# Shaping a nanobody against a DUF1905 protein

The starting design is a nanobody that lays its three CDR loops, and part of its framework, against the strands and loops of a DUF1905 domain-containing protein from Actinomycetes. All structures and outcomes here are computed predictions, with no experimental check.

Target sequence: MKVEFESELWVWDARRDETWTFVSLPVEASEEIRDVAGGFRRGFGSLRVRATVGRTSWTTSIFPDSGRNAYVLPVKRAIRTAESLTAGDIATVTVELLDL

Starting nanobody: QVQLQESGGGLVQPGGSLTLSCAASGYSSIILLMGWFRQAPGKENEGVAAIIINNGTTTYADSVKGRFTISRDNAKDTVYLRMNSLKPEDTAIYYCASLVMDESDGWLETYWGQGTQVTVSS

Here is the predicted structure of the unmutated complex.
């Protein structure tokens, strides 16, 4: 399963800027992923993914944030630096599930 | 590496209450979620309750909604499961778990406690 979307970068926990930046997947795509992956039953529902932003791709995980009704993807500093992104920016993101 | 220590299990009568606690320690990573899972004899492990550490959002299994409450104290590395109106079908080993992110590479890992027994019987 592969999803492309635009999303704003946001900071997880204001206590740790720049090391804790995420994007949220669309709610509709997140519902599809939950239906296939089974959600909360045997763990927190984290899934391995290949993520792409701009020209940069990397392997990481997404996990469900029920407060956002969506999966969230960490965007580590090296990626943000390579793509000149900061919190508040909108990025075009591609996420490919690796464990399904 | 994260270490999780559960406590508060025991034997209780139907209709009774228990509070479980879980303390996280021994880590250089960031805890994103904490929660409780349980495994009854002959059954698969199932999620009971979870809390998102940064915003306090909670999730519950349908079978425990209205009876169980997950909470986190101000120290941020300890969570509690208050279990009210306990039933025999709540008998299980309860495991604390945490979803942790490694700051250096952003990799997510689930860490598990050793478990604490809860027995609900007359």
């Amino acid at each position: 399963m592969k999803v492309e979307f635009e999303s704003e970068l946001w900071v997880w926990d204001a206590r740790r800027d720049e090391t804790w930046t995420f994007v949220s997947l669309p709610v509709e795509a997140s519902e599809e992923i939950r239906d296939v992956a089974g959600g909360f039953r045997r763990g927190f529902g984290s899934l391995r993914v290949r993520a792409t932003v701009g020209r940069t791709s990397w392997t990481t995980s997404i996990f469900p944030d029920s407060g956002r009704n969506a999966y969230v993807l960490p965007v580590k500093r090296a990626i943000r630096t390579a793509e000149s992104l900061t919190a508040g920016d909108i990025a075009t993101v591609t996420v490919e599930l690796l464990d399904l | 590496q994260v270490q999780l220590q559960e406590s508060g299990g025991g034997l209780v009568q139907p209709g009774g209450s228990l509070t479980l606690s879980c303390a996280a320690s021994g880590y250089s990573s960031i805890i994103l979620l904490m929660g409780w899972f349980r495994q009854a004899p002959g059954k698969e492990n199932e999620g009971v309750a979870a809390i998102i550490i940064n915003n306090g959002t909670t999730t519950y299994a349908d079978s425990v909604k209205g009876r169980f409450t997950i909470s986190r104290d101000n120290a941020k590395d300890t969570v509690y499961l208050r279990m009210n109106s306990l039933k025999p079908e709540d008998t299980a080993i309860y495991y604390c778990a945490s979803l942790v992110m490694d700051e250096s590479d952003g990799w997510l890992e689930t860490y598990w406690g050793q478990g604490t027994q809860v027995t609900v019987s007359s």

Numbering is sequential along each chain, without an antibody scheme. The binder's Leu33, Phe37, Ala50, Ala97, Leu99 and Thr110 gather around the target's Phe44, and its Leu32, Leu33, Leu99 and Leu108 meet target Phe63. CDR2 reaches target Trp12, while CDR3 runs along the target strand bearing Thr60. Each mutant is made from, and compared with, the working design, meaning the best one so far.

## Around the target's Phe44 and Phe63

What happens with lysine in place of the binder's Leu33 and serine in place of its Asn54?

Result: The pair is predicted to be neutral and is not kept. In CDR1, Lys33 still lies against target Phe44 and Phe63, probably through its hydrocarbon stem, and adds a hydrogen bond to the backbone of target Pro64. In CDR2, Ser54 touches target Trp12 as asparagine does.

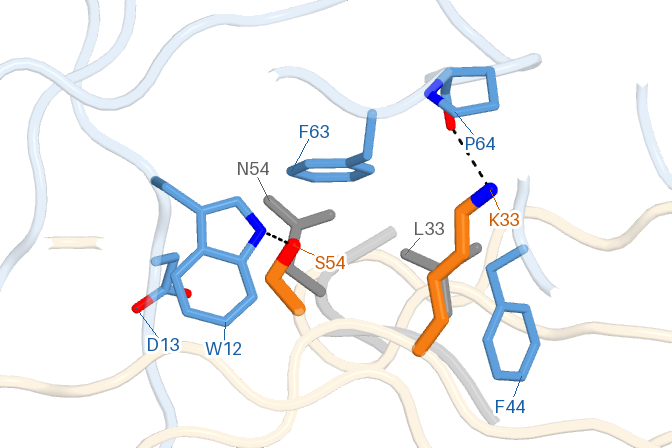
Lysine in place of Leu33 and serine in place of Asn54, with old side chains gray, new ones orange and target residues, including Trp12, Phe44 and Phe63, blue. Throughout, dashed lines are the polar contacts of just the one model drawn; the discussion ignores those that don't recur across predictions.

How does the binder fare with glutamate in place of Gly35 and lysine in place of Ser98?

Result: Predicted affinity is far lower, and the pair is dropped. The original small residues, in CDR1 and CDR3, only graze target Phe44. The mutant cannot be placed reliably, so its contacts are unknown, but long charged side chains may crowd this hydrophobic spot.

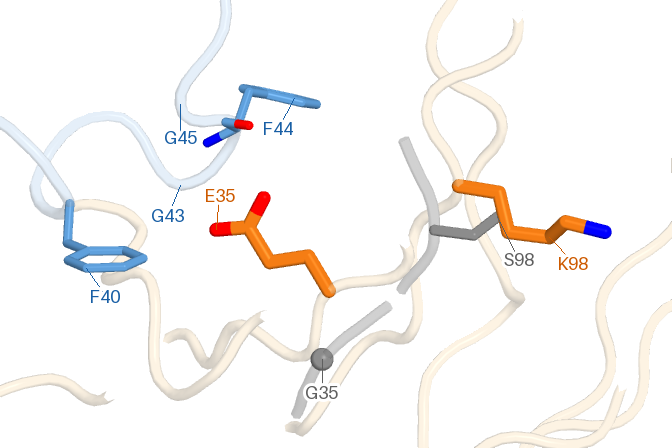
Glutamate in place of Gly35 and lysine in place of Ser98, with target Phe40, Gly43 and Phe44.

What about three CDR3 replacements: leucine in place of Met101, glutamine in place of Trp107 and histidine in place of Leu108?

Result: Predicted affinity is about the same, so the working design stands. Leu101 keeps target Trp20 and Pro74 but loses Phe22. Gln107 only brushes target Arg48, Thr59 and Thr60, where tryptophan packs. His108 stays against target Ser61 and Phe63 and hydrogen-bonds to the Ser61 backbone. Gains and losses may cancel.

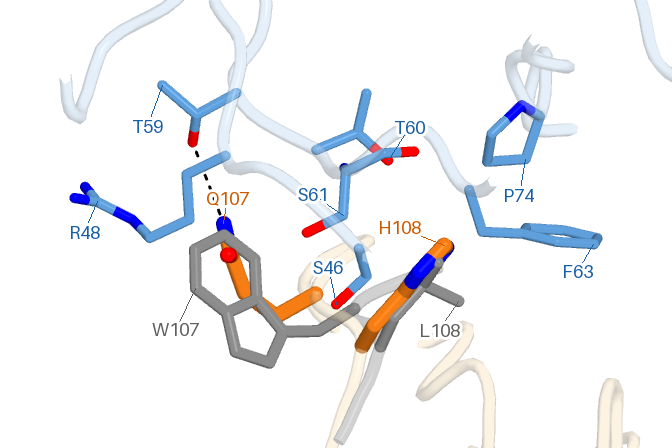
Glutamine in place of Trp107 and histidine in place of Leu108, with target Arg48, Thr60, Ser61 and Phe63.

What follows from giving the binder arginine in place of Leu33, isoleucine in place of Ala50 and valine in place of Leu99?

Result: The combination is predicted to be strongly deleterious and is discarded. All three original residues contact target Phe44, and the mutant has no dependable binding position. Changing charge, bulk and reach together may spoil the fit around that ring, though no single replacement can be blamed.

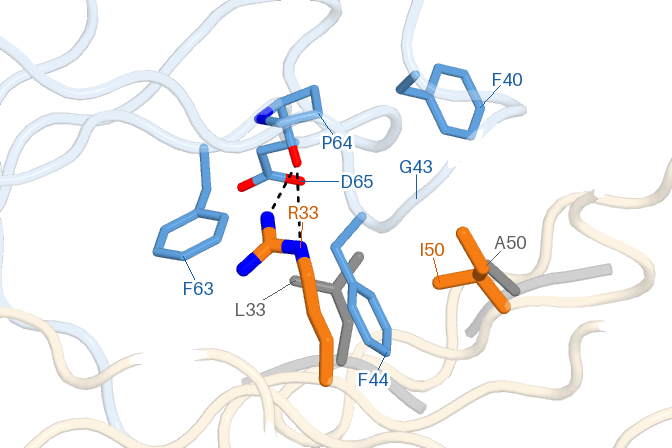
Arginine in place of Leu33 and isoleucine in place of Ala50, with target Phe40, Phe44 and Phe63.

What does glutamate in place of the binder's Thr110 do?

Result: It is predicted to be neutral and is left out. This CDR3 position keeps its contact with target Phe44, adds Gly43 and hydrogen-bonds to the Phe44 backbone, while binder Ala50 loses target Phe40. A charge seems tolerable here, perhaps because it finds a backbone partner.

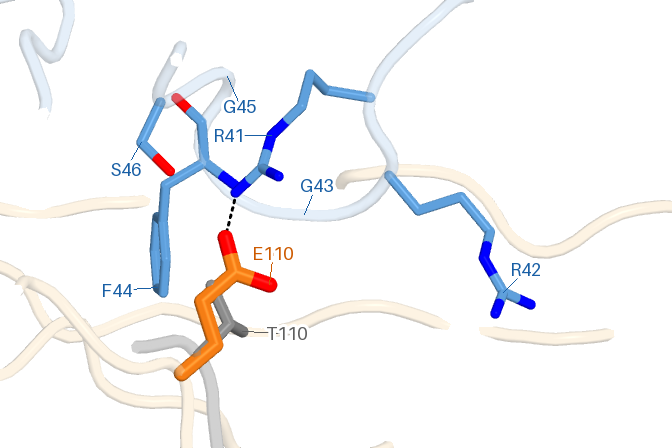
Glutamate in place of Thr110, with target Arg42, Gly43 and Phe44.

## CDR3 and the edge of CDR1

How does isoleucine in place of the binder's Trp107 compare?

Result: Predicted affinity is higher, and this mutant becomes the working design. Tryptophan rests on target Arg48, Thr59 and Thr60, whereas isoleucine just grazes Thr59. Binder Leu99 also picks up target Ser46. These contacts do not readily explain the gain, but the large ring appears dispensable, as the glutamine mutant also suggests.

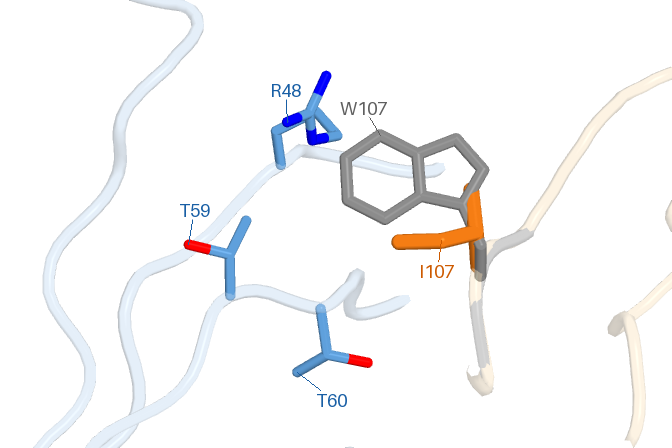
Isoleucine in place of Trp107, with target Arg48, Thr59 and Thr60.

What comes of aspartate in place of Ser29 in CDR1?

Result: Predicted affinity is essentially unchanged, and serine stays. The binder loses a backbone hydrogen bond to target Arg16, and aspartate forms no lasting contact despite its complementary charge.

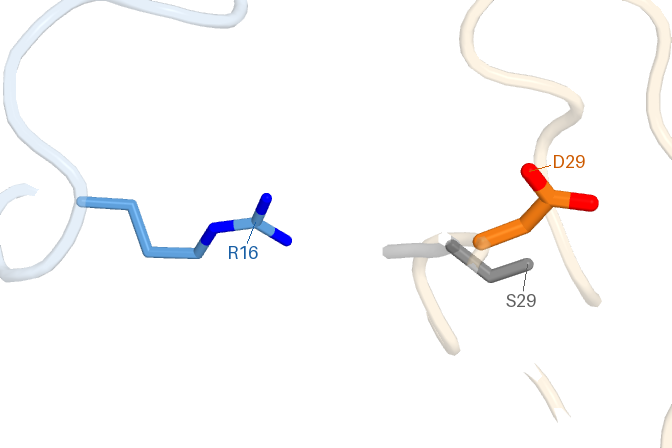
Aspartate in place of Ser29, with target Arg16.

And threonine in place of the binder's neighbouring Ser28?

Result: This replacement is predicted to be neutral and is not adopted. Serine only skims target Arg16, and threonine has no persistent partner, suggesting that this edge of CDR1 contributes little.

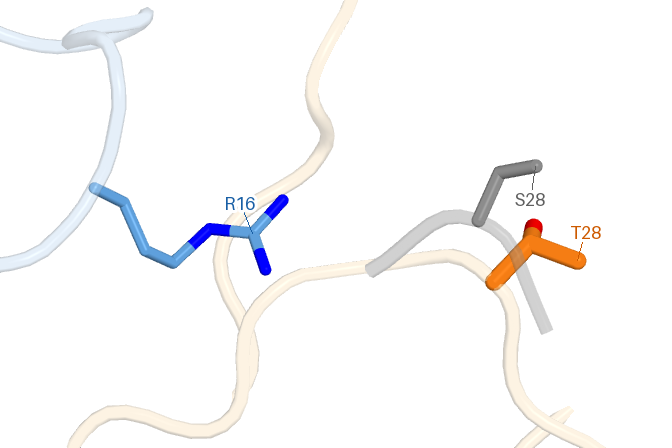
Threonine in place of Ser28, with target Arg16.

What if the binder has leucine in place of Ser28 and valine in place of Leu99?

Result: Predicted affinity falls a long way, and neither is kept. Leu28 makes no regular target contact. Leu99 spans target Phe44, Ser46 and Phe63, but the shorter valine reaches only Phe44, and binder Thr110 loses that ring. Position 99 is the likelier cause, although valine is never tested alone.

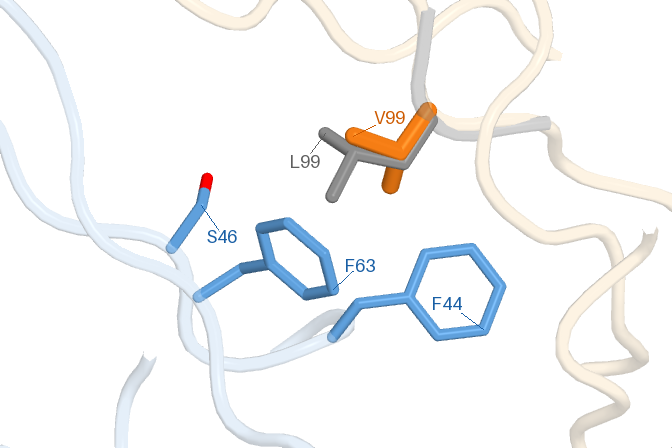
Valine in place of Leu99, with target Phe44, Ser46 and Phe63.

## CDR2 and the loops beside it

How does the binder respond to isoleucine in place of Asn54, arginine in place of Glu103 and alanine in place of Leu108?

Result: The set is predicted to be beneficial, and all three enter the working design. Asn54 touches only target Trp12, while Ile54 nestles among Trp10, Trp12, Phe22 and Phe63, an aromatic cluster suited to a hydrophobic side chain.

In CDR3, Glu103 by now sits near the like-charged target Glu18. Arg103 forms a salt bridge with it instead, though it lies close to the target's positive Arg15. Ala108 trades packing on target Ser46, Ser61 and Phe63 for backbone hydrogen bonds to the serines. Any of these changes could contribute.

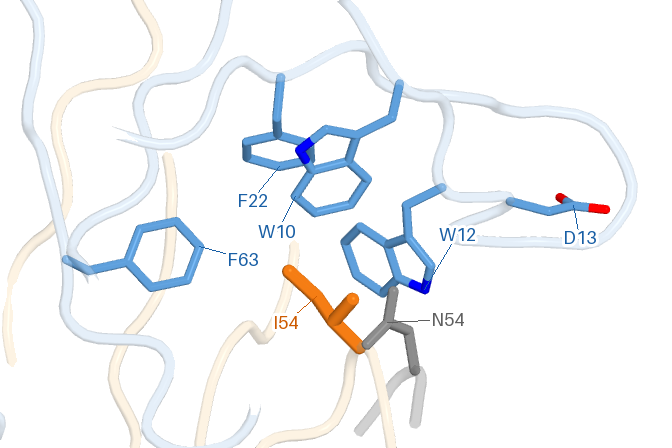
Isoleucine in place of Asn54, with target Trp10, Trp12, Phe22 and Phe63.

What is the effect of isoleucine in place of the binder's Leu33 with threonine in place of its Asp105?

Result: Predicted affinity rises, and both are carried forward. Ile33 keeps target Phe44 but lets go of Phe63. In CDR3, Thr105 makes the same backbone hydrogen bond to target Thr60 as aspartate, without the charge. Binder Arg103 gains packing on target Trp20. The contacts leave it unclear which replacement helps.

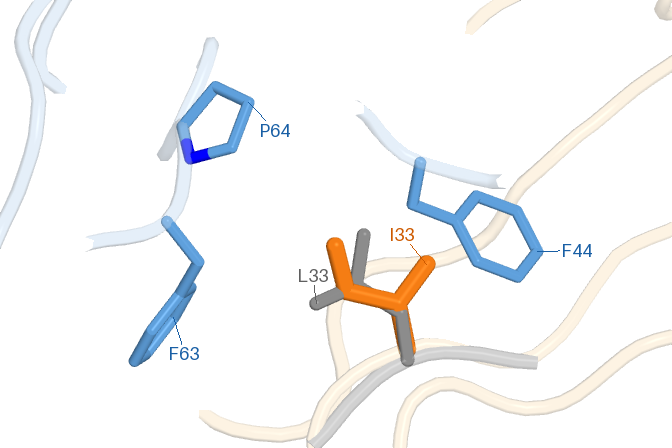
Isoleucine in place of Leu33, with target Phe44, Phe63 and Pro64.

What changes with asparagine in place of the binder's Ile52 and tyrosine in place of its Glu109?

Result: The predicted effect is neutral, and the working design is retained. In CDR2, Asn52 turns a glancing contact with target Asp65 into a hydrogen bond, while CDR3 position 109 has no stable partner either way. Binder Ala108 loses its backbone bond to target Ser46, possibly offsetting the new one.

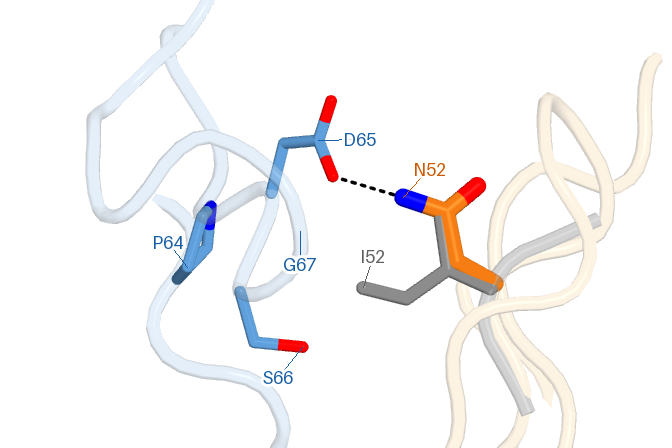
Asparagine in place of Ile52, with target Pro64, Asp65 and Ser66.

Does serine in place of Thr57 in CDR2 matter?

Result: Predicted affinity holds level, so threonine remains. Serine exchanges packing on target Gly67 for hydrogen bonds to that residue's backbone and to target Ser66. Such bonds may earn little where water can make them equally well.

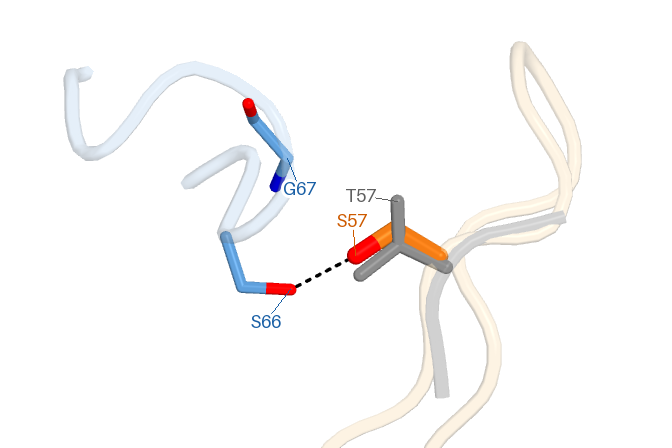
Serine in place of Thr57, with target Ser66 and Gly67.

## The target's aromatic strands and Glu18

What results from tyrosine in place of the binder's Leu32 and glycine in place of its Ser104?

Result: Predicted affinity is lower, and the pair is set aside. In CDR1, Leu32 touches only target Phe63, while tyrosine adds Trp12, Phe22 and a hydrogen bond to Asp65. However, binder Ile54 loses target Phe22 and Phe63, suggesting competition for the same space. Gly104, like serine, lightly touches target Lys76, though it could also loosen CDR3.

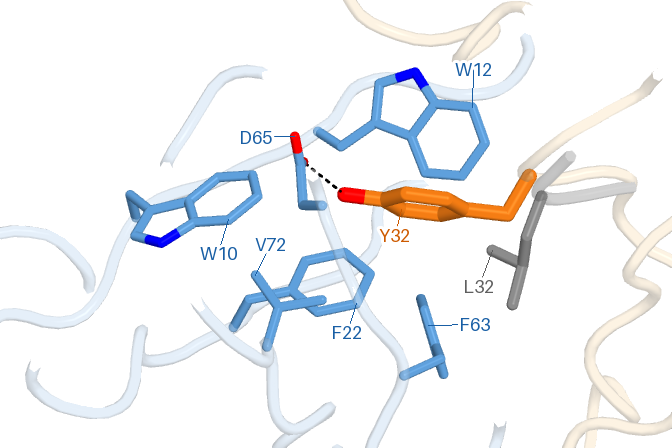
Tyrosine in place of Leu32, with target Trp12, Phe22, Phe63 and Asp65.

How does CDR3 take arginine in place of Met101 and serine in place of Arg103?

Result: Together they are predicted to be highly deleterious, and both are rejected. Arg101 keeps methionine's contacts with target Trp20 and Pro74 but brings a charge to that nonpolar surface. Ser103 loses both the salt bridge to target Glu18 and the packing on Trp20. Either change could account for the drop.

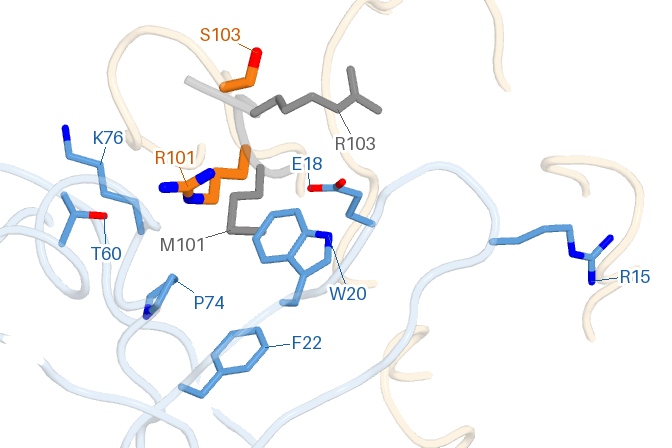
Arginine in place of Met101 and serine in place of Arg103, with target Glu18, Trp20 and Pro74.

What happens when the binder carries phenylalanine in place of Leu32, valine in place of Ala97 and phenylalanine in place of Leu99?

Result: Predicted affinity is much lower, so the working design stays. The binder shifts on the target. Phe32 spreads over target Trp12, Trp20, Phe22 and Phe63, while binder Ile54 loses target Trp10 and Phe63. Val97 still meets target Phe44, but Phe99 loses Phe44 and Phe63, keeping only Ser46. The added bulk probably exceeds the room available.

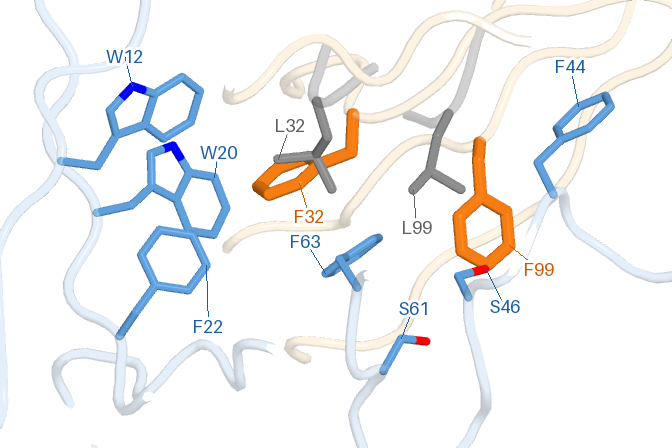
Phenylalanine in place of both Leu32 and Leu99, with target Trp12, Phe22, Phe44 and Phe63.

What about valine in place of the binder's Ala50 with lysine in place of its Arg103?

Result: This mutant is predicted to be neutral and is not taken up. Val50 in CDR2 touches target Phe44 as alanine does. Lys103 preserves the salt bridge to target Glu18 and the packing on Trp20, without the close approach to Arg15. Either long positive side chain seems to serve.

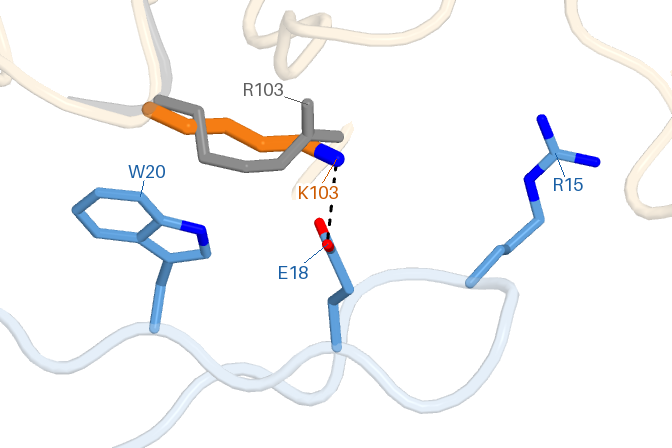
Lysine in place of Arg103, with target Arg15, Glu18 and Trp20.

## What this target wants

The best design overall has isoleucine in place of Leu33, Asn54 and Trp107, arginine in place of Glu103, threonine in place of Asp105 and alanine in place of Leu108. Its predicted affinity is far higher than the starting design's, and its interface is modelled with confidence.

Final nanobody: QVQLQESGGGLVQPGGSLTLSCAASGYSSIILIMGWFRQAPGKENEGVAAIIIINGTTTYADSVKGRFTISRDNAKDTVYLRMNSLKPEDTAIYYCASLVMDRSTGIAETYWGQGTQVTVSS

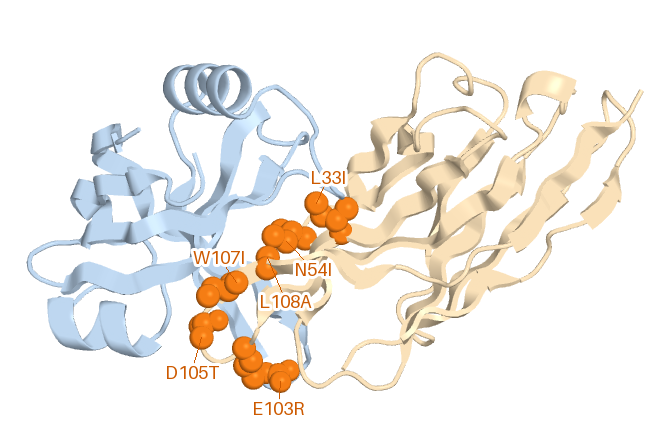
The whole final complex, with the target pale blue, the binder pale orange and side chains that differ from the start as orange spheres.

The predictions favor a close hydrophobic fit around target Phe44, supplied by the binder's Ile33, Phe37, Ala97, Leu99 and a small residue at 50. Leu99 also reaches target Phe63, and every mutant that replaces it fares much worse, though always alongside other replacements. Target Trp10, Trp12, Phe22 and Phe63 appear to suit isoleucine at binder position 54, with leucine beside it at 32.

In CDR3, the predictions favor methionine or leucine at 101 against target Trp20 and Pro74, and arginine or lysine at 103 facing target Glu18. Positions 105 to 108 hold target Thr60, Ser61 and Ser46 mainly through backbone hydrogen bonds, and isoleucine is preferred to tryptophan at 107.

Extra hydrogen bonds from binder positions 52, 57 and 110 bring no predicted gain. Judging from the combined mutants, the things to avoid are aromatic rings at 32, a shorter or bulkier residue at 99, long charged side chains at 35 and 98, and moving the positive charge from 103 to 101.